An arginine on a helical face of the target, an HPt domain-containing protein from Zhongshania, lay between two heavy-chain loops of the starting antibody Fv. All structures and shifts in binding described here came from computation, not experiment.

Target: MSQNNKHTPESIDAQLAELQKGYISKLSEKLQAIMVLWNTYTANKNDADELHKLYRAVHSVAGTSAMLNITEVHQICAEIELILLQMLNPEADEISDHTKLHQLFSQLQILRSNHDFKAMPINLNEHLS

Starting Fv: VH: QVQLVQSGAEVRKPGASVKVSCKASGDTSTKLAISWVRQAPGQGLEWMGGIDSTINMLNYAQAFQGRVTITANESTSTAYMELSSLRSEDTAIYYCARLGTIYISFDYWGAGTLVTVSS VL: DIQMTQSPSTLSASIGDRVTITCRASEGITVYLAWYQQKPGKAPKLLIYKASTLQSGAPSRFSGSGSGTDFTLTISSLQPDDFATYYCQQSFNEFRTFGGGTKLEIK

In silico complex, binder last:
């Protein structure tokens, strides 16, 4: 019998836990890519294309980190995302002080450097495949 | 105006592989952010996975993990989806769709590629 | 994955009717929901993004509302061009899941 019962609640939780592990294994690279986009944007502040790329990258990590219980990464990225969204508003004045963004990106860099993402378990009863 | 041009229809036997391409043209000043979405006859849309080099994103839906490979060639603005170990239930139209930069949504779609898997 | 549940699966309506289609997410997705229209033999077309923002070129009779888990697409006065299948899709995270679709048919 080779049939695998992938639709049980325990099997679903095991699949989510495996997604979390896989995402965490890539998260350092994802955060580095975000840092590169931030550095590129600050070197080229009039480029709306670079701001949009940075926003998309930060949004993607923020939402996925929320789903996968990677709470500190989610919280920092969600805060960055709100600021970037304001900057993308065509009626918004340009933000003259990037101090808060520098602080938030520094916090992400510390998390990345320490490989300490503080992920919470997906489920109390994990199942190995 | 962005256009996504997909490769032509394919016929395969069960157990084979198929590789579908998606070339972006028009406004291609940004890196590719492409997802693949399939639709079996009379069925709904099913997200298969996506690639976005901007954020080192390469993700597959759990149902396709281990059978799908998504790649991109930025110099030709072309994304590829390869599906292996084909079964008859893999008969579907396979769409590529571009993830919009502001909208976080699929703003441009290819016309689709019919893949038929039959004995 | 975030599951997206659409209702109804099929809806019959007449030209001029006000039509409402609903979509529910299994988790909060804030406002990161899109609506697509698909006609037979054609690729889907983006109608609404971020729950309520109308895509450029989409008719103003389409509107979206909702946040969190419950979302609605409304067509204020149904036109012949609106008979199609409508899909919701979450854009909250990297796993872009779709709803099952709502087929809107002429009564």
């Amino acid at each position: 019998m080779s049939q695998n019962n992938k639709h049980t609640p325990e099997s679903i939780d095991a699949q989510l836990a495996e997604l979390q592990k896989g995402y965490i294994s890539k998260l350092s690279e994802k955060l580095q890519a975000i840092m590169v986009l931030w550095n590129t944007y600050t070197a080229n502040k009039n480029d709306a294309d670079e701001l949009h790329k940075l926003y998309r990258a930060v949004h993607s990590v923020a939402g996925t980190s929320a789903m996968l219980n990677i709470t500190e990464v989610h919280q920092i990225c969600a805060e960055i995302e709100l600021i970037l969204l304001q900057m993308l508003n065509p009626e918004a004045d340009e933000i003259s002080d990037h101090t808060k963004l520098h602080q938030l990106f520094s916090q992400l860099q510390i998390l990345r450097s320490n490989h300490d993402f503080k992920a919470m378990p997906i489920n109390l009863n994990e199942h190995l495949s | 105006q962005v256009q996504l041009v997909q490769s032509g229809a394919e016929v395969r036997k069960p157990g084979a592989s198929v590789k579908v391409s998606c070339k972006a043209s028009g406004d291609t000043s940004t890196k590719l952010a492409i997802s693949w979405v399939r639709q079996a006859p009379g069925q709904g849309l099913e997200w298969m996975g996506g690639i976005d080099s901007t954020i080192n994103m390469l993700n597959y839906a759990q149902a396709f993990q281990g059978r799908v490979t998504i790649t991109a060639n930025e110099s030709t603005s072309t994304a590829y989806m390869e599906l292996s170990s084909l079964r008859s239930e893999d008969t579907a139209i396979y769409y590529c769709a571009r993830l919009g930069t502001i909208y976080i949504s699929f703003d441009y779609w290819g016309a689709g590629t019919l893949v038929t898997v039959s004995s | 994955d975030i599951q997206m549940t659409q209702s109804p699966s099929t809806l019959s309506a007449s030209i001029g009717d006000r039509v409402t289609i609903t979509c529910r997410a299994s988790e909060g997705i804030t406002v990161y929901l899109a609506w697509y229209q698909q006609k037979p033999g054609k690729a889907p077309k983006l109608l609404i993004y971020k729950a309520s923002t109308l895509q450029s070129g989409a008719p103003s009779r389409f509107s979206g509302s909702g946040s969190g888990t419950d979302f609605t697409l409304t067509i204020s006065s149904l036109q012949p061009d609106d008979f199609a299948t409508y899909y919701c899709q979450q854009s909250f995270n990297e796993f872009r899941t779709f709803g099952g679709g709502t087929k809107l048919e002429i009564k």

Numbering is sequential along each chain; antibody residues are marked heavy or light, and all others are the target's. That arginine, Arg56, formed a salt bridge with heavy Asp52. Light Tyr32 hydrogen-bonded to Tyr55 and Glu81, while light Glu94 paired with Lys30 and hydrogen-bonded to Tyr23 and Thr64.

The first mutant, heavy Thr101→Leu with light Thr53→Ser, showed better predicted binding and became the reference, the best design so far. Heavy Thr101 had only grazed His52 and Arg56, whereas the longer leucine packed against His52. Light 53 made no lasting contact either way, so the leucine was the likelier contributor.

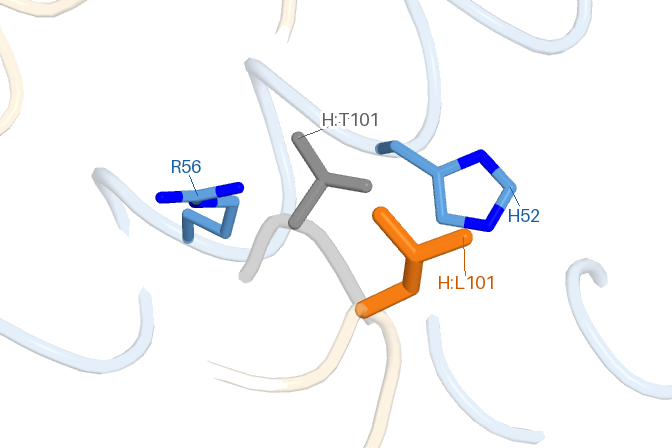
Heavy Thr101→Leu beside His52 and Arg56, with the old side chain gray, the new one orange and target residues blue. Here and below, any dashes link polar atoms that lie close in one sampled model; the text counts only contacts that most of the models share.

Once heavy Thr54→Ala and heavy Ile102→Val were introduced, the modelled interaction strengthened, and both were kept. The alanine settled against Lys53, which the threonine had merely brushed. The valine skimmed Tyr55, Leu85 and Leu88 as well as His52, and heavy Gln62 gained a hydrogen bond to the Gln15 backbone. Smaller side chains may have let the loops seat closer.

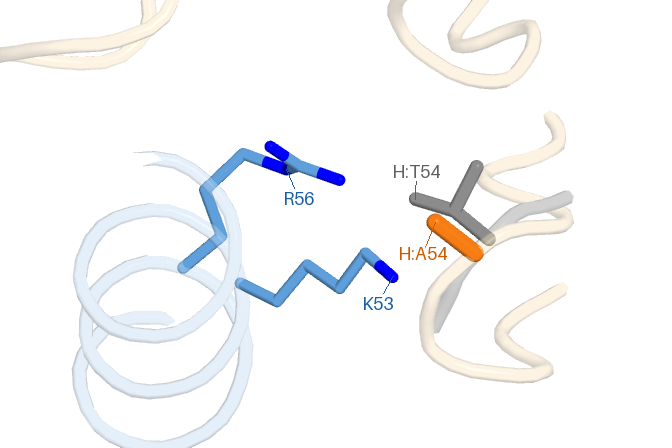
Heavy Thr54→Ala beside Lys53 and Arg56.

Next came heavy Ile55→Glu with heavy Tyr103→Lys. Relative to the reference, predicted affinity was sharply lowered, and no reliable pose emerged. The isoleucine had rested against Leu37, Lys53, Arg56 and Ala57, and the tyrosine against Leu85. Burying charges at such largely nonpolar contacts was probably costly.

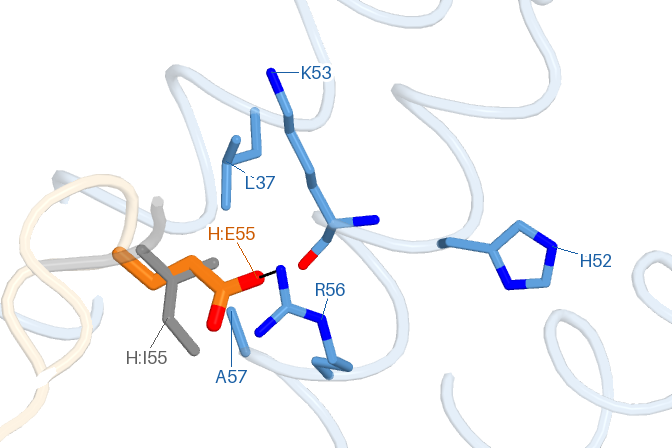
Heavy Ile55→Glu among Leu37, Lys53, Arg56 and Ala57.

Applied to the reference, heavy Asp52→Ser and light Glu94→Thr were predicted to be highly detrimental to binding. The mutant could not be placed with confidence. Both acids had formed salt bridges, to Arg56 and Lys30 respectively, and short neutral hydroxyl side chains presumably could not stand in for them.

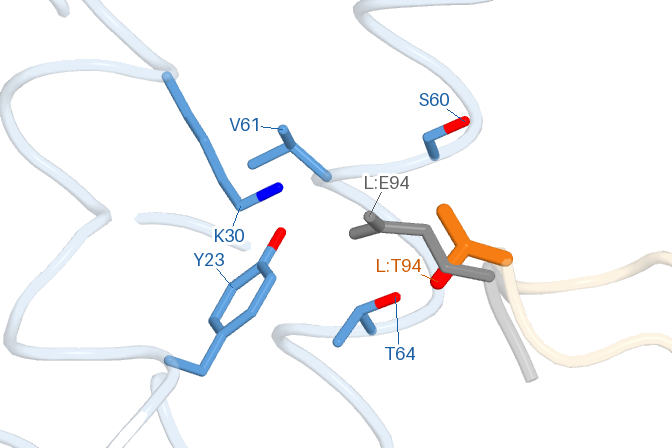
Light Glu94→Thr, overlaid on the earlier pose, near Tyr23, Lys30 and Thr64.

When the binder carried light Tyr32→His and light Phe92→Leu, its computed affinity fell steeply. The histidine still met His59 but lacked the tyrosine's hydrogen bonds to Tyr55 and Glu81, probably for want of reach. The leucine kept Gly63 and added a backbone hydrogen bond to His59, but gave up Ala66.

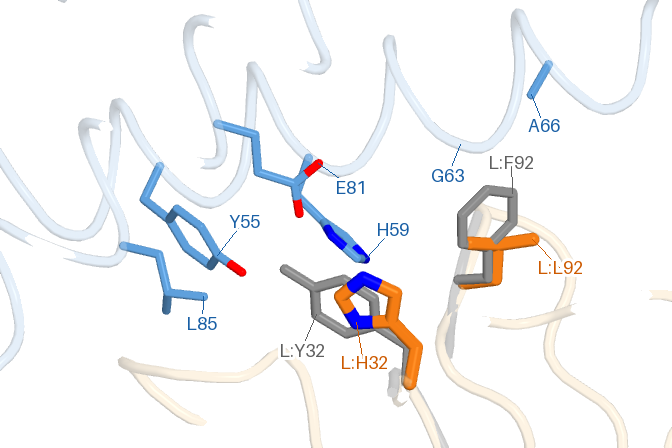
Light Tyr32→His and light Phe92→Leu with Tyr55, His59, Gly63, Ala66 and Glu81.

The mutant combining heavy Thr30→Ser, heavy Leu32→Tyr, heavy Gly100→Ala and light Arg96→Ser showed better predicted binding and became the reference. None of the new residues touched the target steadily. Faint contacts with Asp49 and Arg56 disappeared, and heavy Ile55 left Leu37, so the contacts did not explain the gain.

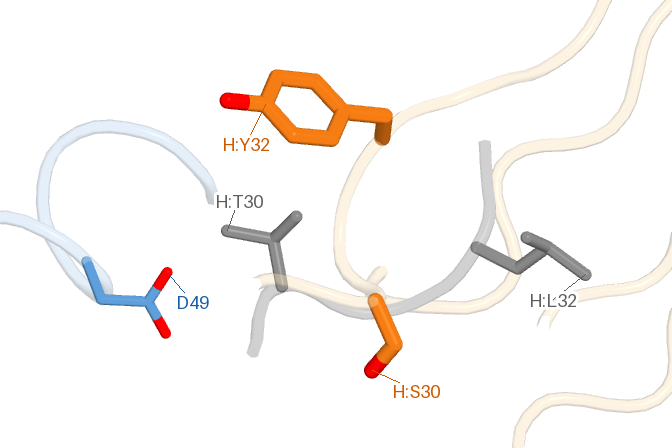
Heavy Thr30→Ser and heavy Leu32→Tyr, shown with Asp49.

Once heavy Lys31→Tyr and heavy Leu101→Arg were introduced, the modelled interaction weakened greatly. The lysine had made a salt bridge to Asp49 and a backbone hydrogen bond to Arg56; the tyrosine made neither. The new arginine stayed on His52 and formed its own bridge to Asp49, which apparently did not compensate.

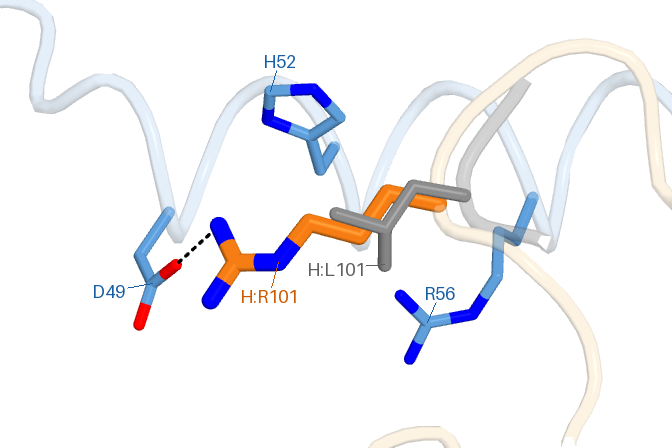
Heavy Leu101→Arg beside Asp49, His52 and Arg56.

Then came heavy Leu101→Tyr with light Tyr32→Thr. Predicted affinity was lowered far below that of the reference. The new tyrosine lay against Asp49 and His52, but the threonine lost the hydrogen bonds to Tyr55, His59 and Glu81. The pose shifted, and heavy Tyr103 lost its backbone bond to Tyr55. Suspicion again fell on removing light Tyr32, though that was never tested alone.

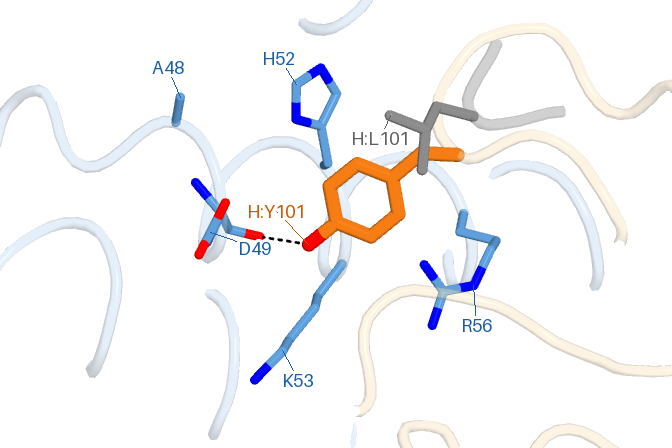
Heavy Leu101→Tyr near Asp49, His52, Lys53 and Arg56.

Applied together, heavy Ala54→Val and light Ser91→Ala were predicted to be very damaging to binding. The valine pressed on Lys53, which heavy Ala54 only grazed in this reference, and light 91 retained its backbone bond to His59. Light Tyr32, however, lost its hydrogen bond to His59 and its packing against Glu81, suggesting an indirect cost.

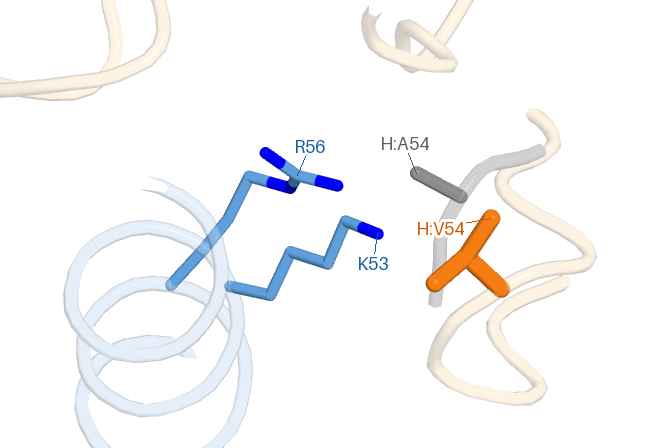
Heavy Ala54→Val beside Lys53 and Arg56.

When the binder carried heavy Asp52→Met, heavy Val102→Leu, light Asn93→Asp and light Phe95→Leu, its expected affinity dropped sharply, and its pose was uncertain. Methionine could not supply the charge that had paired with Arg56. The valine's contacts had been slight, but the asparagine had lain on Gly63, Thr64 and Met67, and the phenylalanine on Leu19, Thr64 and Met67, so several losses may have combined.

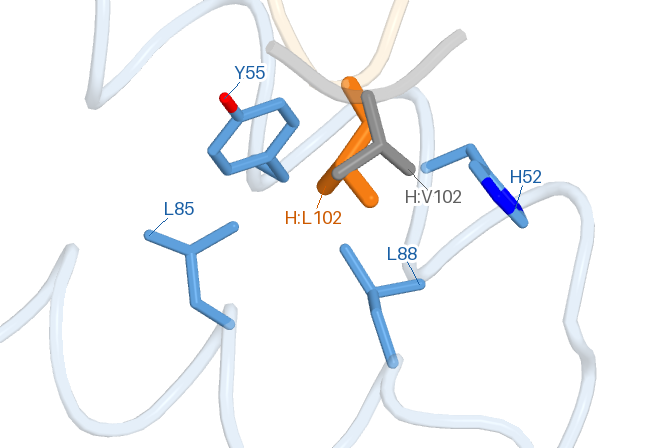
Heavy Val102→Leu, overlaid on the earlier pose, near His52, Tyr55, Leu85 and Leu88.

The mutant with heavy Leu101→Trp and heavy Tyr103→Asp showed poorer predicted binding. The indole reached beyond His52 to Arg56 and Leu88, but the aspartate kept neither the tyrosine's contact with Leu85 nor its backbone bond to Tyr55. Light Tyr32 also lost its bond to His59. These losses seemingly outweighed the added packing.

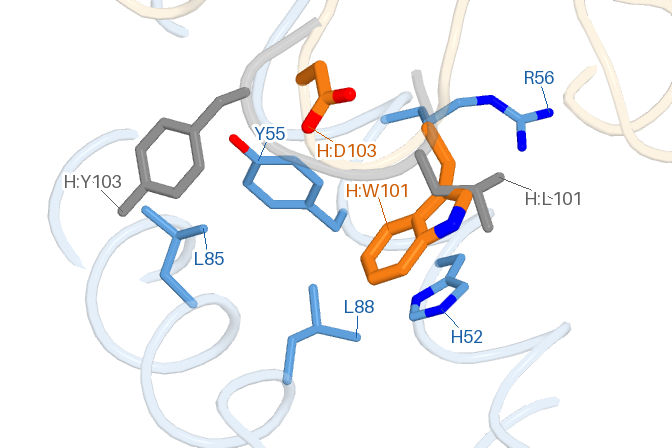
Heavy Leu101→Trp and heavy Tyr103→Asp with His52, Tyr55, Arg56, Leu85 and Leu88.

Once heavy Ile55→Arg and heavy Ile104→Val were introduced, the modelled interaction weakened severely, leaving no trustworthy pose. Both isoleucines had leaned on Arg56. An arginine at heavy 55 would have faced Lys53 and Arg56, making charge repulsion a plausible cause.

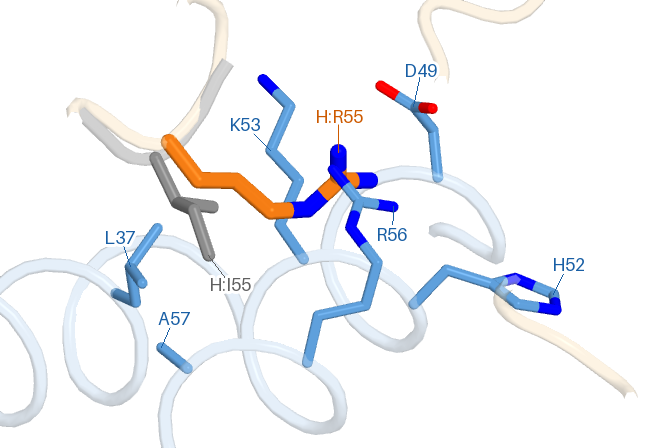
Heavy Ile55→Arg, overlaid on the earlier pose, among Leu37, Lys53, Arg56 and Ala57.

Another mutant combined heavy Asp52→Tyr, heavy Ile55→Leu, light Glu27→Asp and light Phe92→His. Its predicted affinity was greatly lowered, and its placement was unreliable. The charge partner of Arg56 was gone again, though disturbed packing could also have mattered: the isoleucine had covered Lys53, Arg56 and Ala57, the glutamate Met67, and the phenylalanine Gly63 and Ala66.

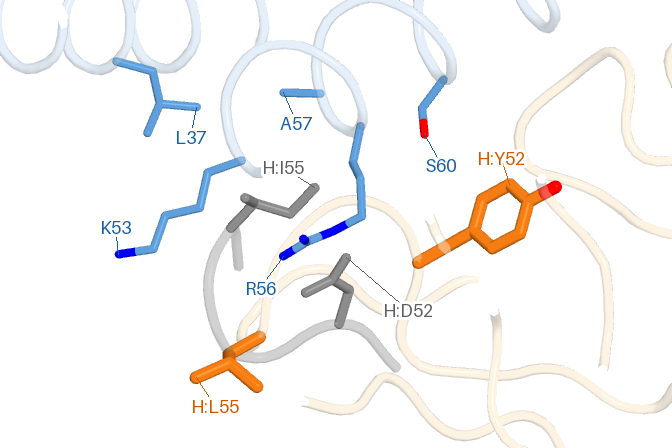
Heavy Ile55→Leu and heavy Asp52→Tyr, overlaid on the earlier pose, near Lys53, Arg56, Ala57 and Ser60.

Applied to the reference, heavy Ala33→Pro and heavy Ile104→Gly were predicted to benefit binding, and both were kept. The glycine surrendered the isoleucine's contacts with Arg56 and His59, while the proline packed against Arg56 where the alanine had made no steady contact. Heavy Ile55 also regained Leu37. Support for Arg56 seemed to have passed partly from CDR-H3 to CDR-H1.

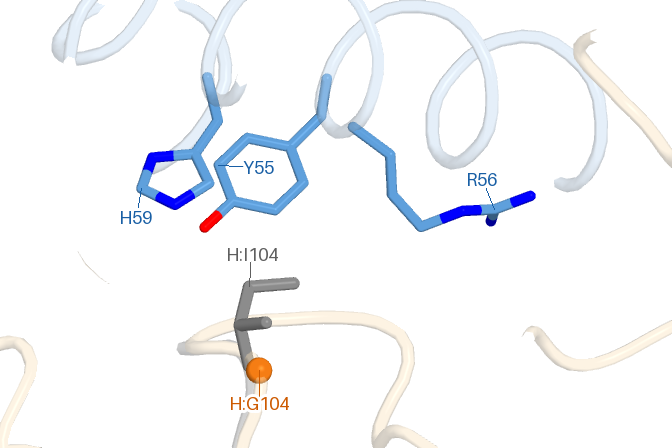
Heavy Ile104→Gly beside Tyr55, Arg56 and His59.

When the binder carried heavy Tyr103→Ile and light Asn93→Lys, its computed affinity fell a long way, and no convincing pose was found. The tyrosine had engaged Tyr55 and Leu85, and the asparagine Gly63 and Thr64. A branched side chain may have fitted the first spot poorly, or a long charged one crowded the second.

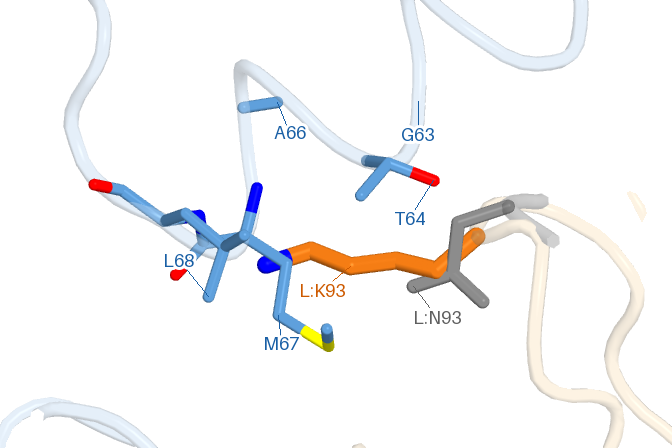
Light Asn93→Lys, overlaid on the earlier pose, near Gly63, Thr64 and Met67.

The best design, predicted to bind far better than the start, was therefore the one that added heavy Pro33 and heavy Gly104. It also carried heavy-chain Ser30, Tyr32, Ala54, Ala100, Leu101 and Val102, and light-chain Ser53 and Ser96.

Final Fv: VH: QVQLVQSGAEVRKPGASVKVSCKASGDTSSKYPISWVRQAPGQGLEWMGGIDSAINMLNYAQAFQGRVTITANESTSTAYMELSSLRSEDTAIYYCARLALVYGSFDYWGAGTLVTVSS VL: DIQMTQSPSTLSASIGDRVTITCRASEGITVYLAWYQQKPGKAPKLLIYKASSLQSGAPSRFSGSGSGTDFTLTISSLQPDDFATYYCQQSFNEFSTFGGGTKLEIK

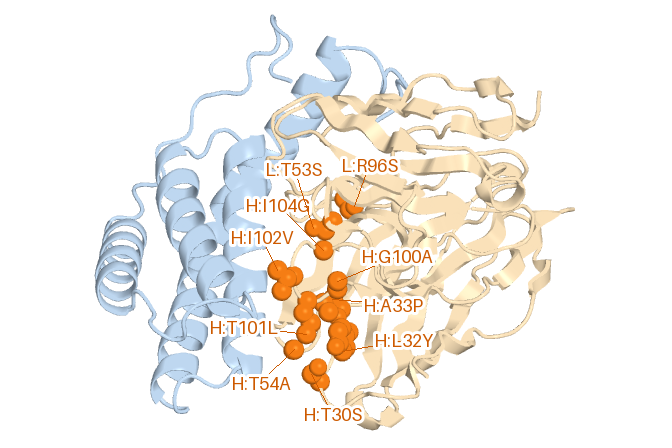
The final complex, with the target pale blue, the binder pale orange and side chains that differ from the start as orange spheres.

Taken together, the predictions favored acids at heavy 52 and light 94, facing Arg56 and Lys30, and a tyrosine at light 32 to hydrogen-bond with Tyr55, His59 and Glu81. Around His52, Lys53 and Arg56 they favored modest nonpolar side chains: proline at heavy 33, alanine at heavy 54, isoleucine at heavy 55 and leucine at heavy 101, with no need for bulk at heavy 104. The best design also retained aromatic rings at heavy 103, light 92 and light 95, over Leu85, Ala66 and Leu19 respectively, and a compact, neutral asparagine at light 93. The predictions argued against removing either acid, charging heavy 55 or heavy 103, shortening light Tyr32 or enlarging heavy Leu101. Because every mutant combined changes, each of these preferences remained an inference.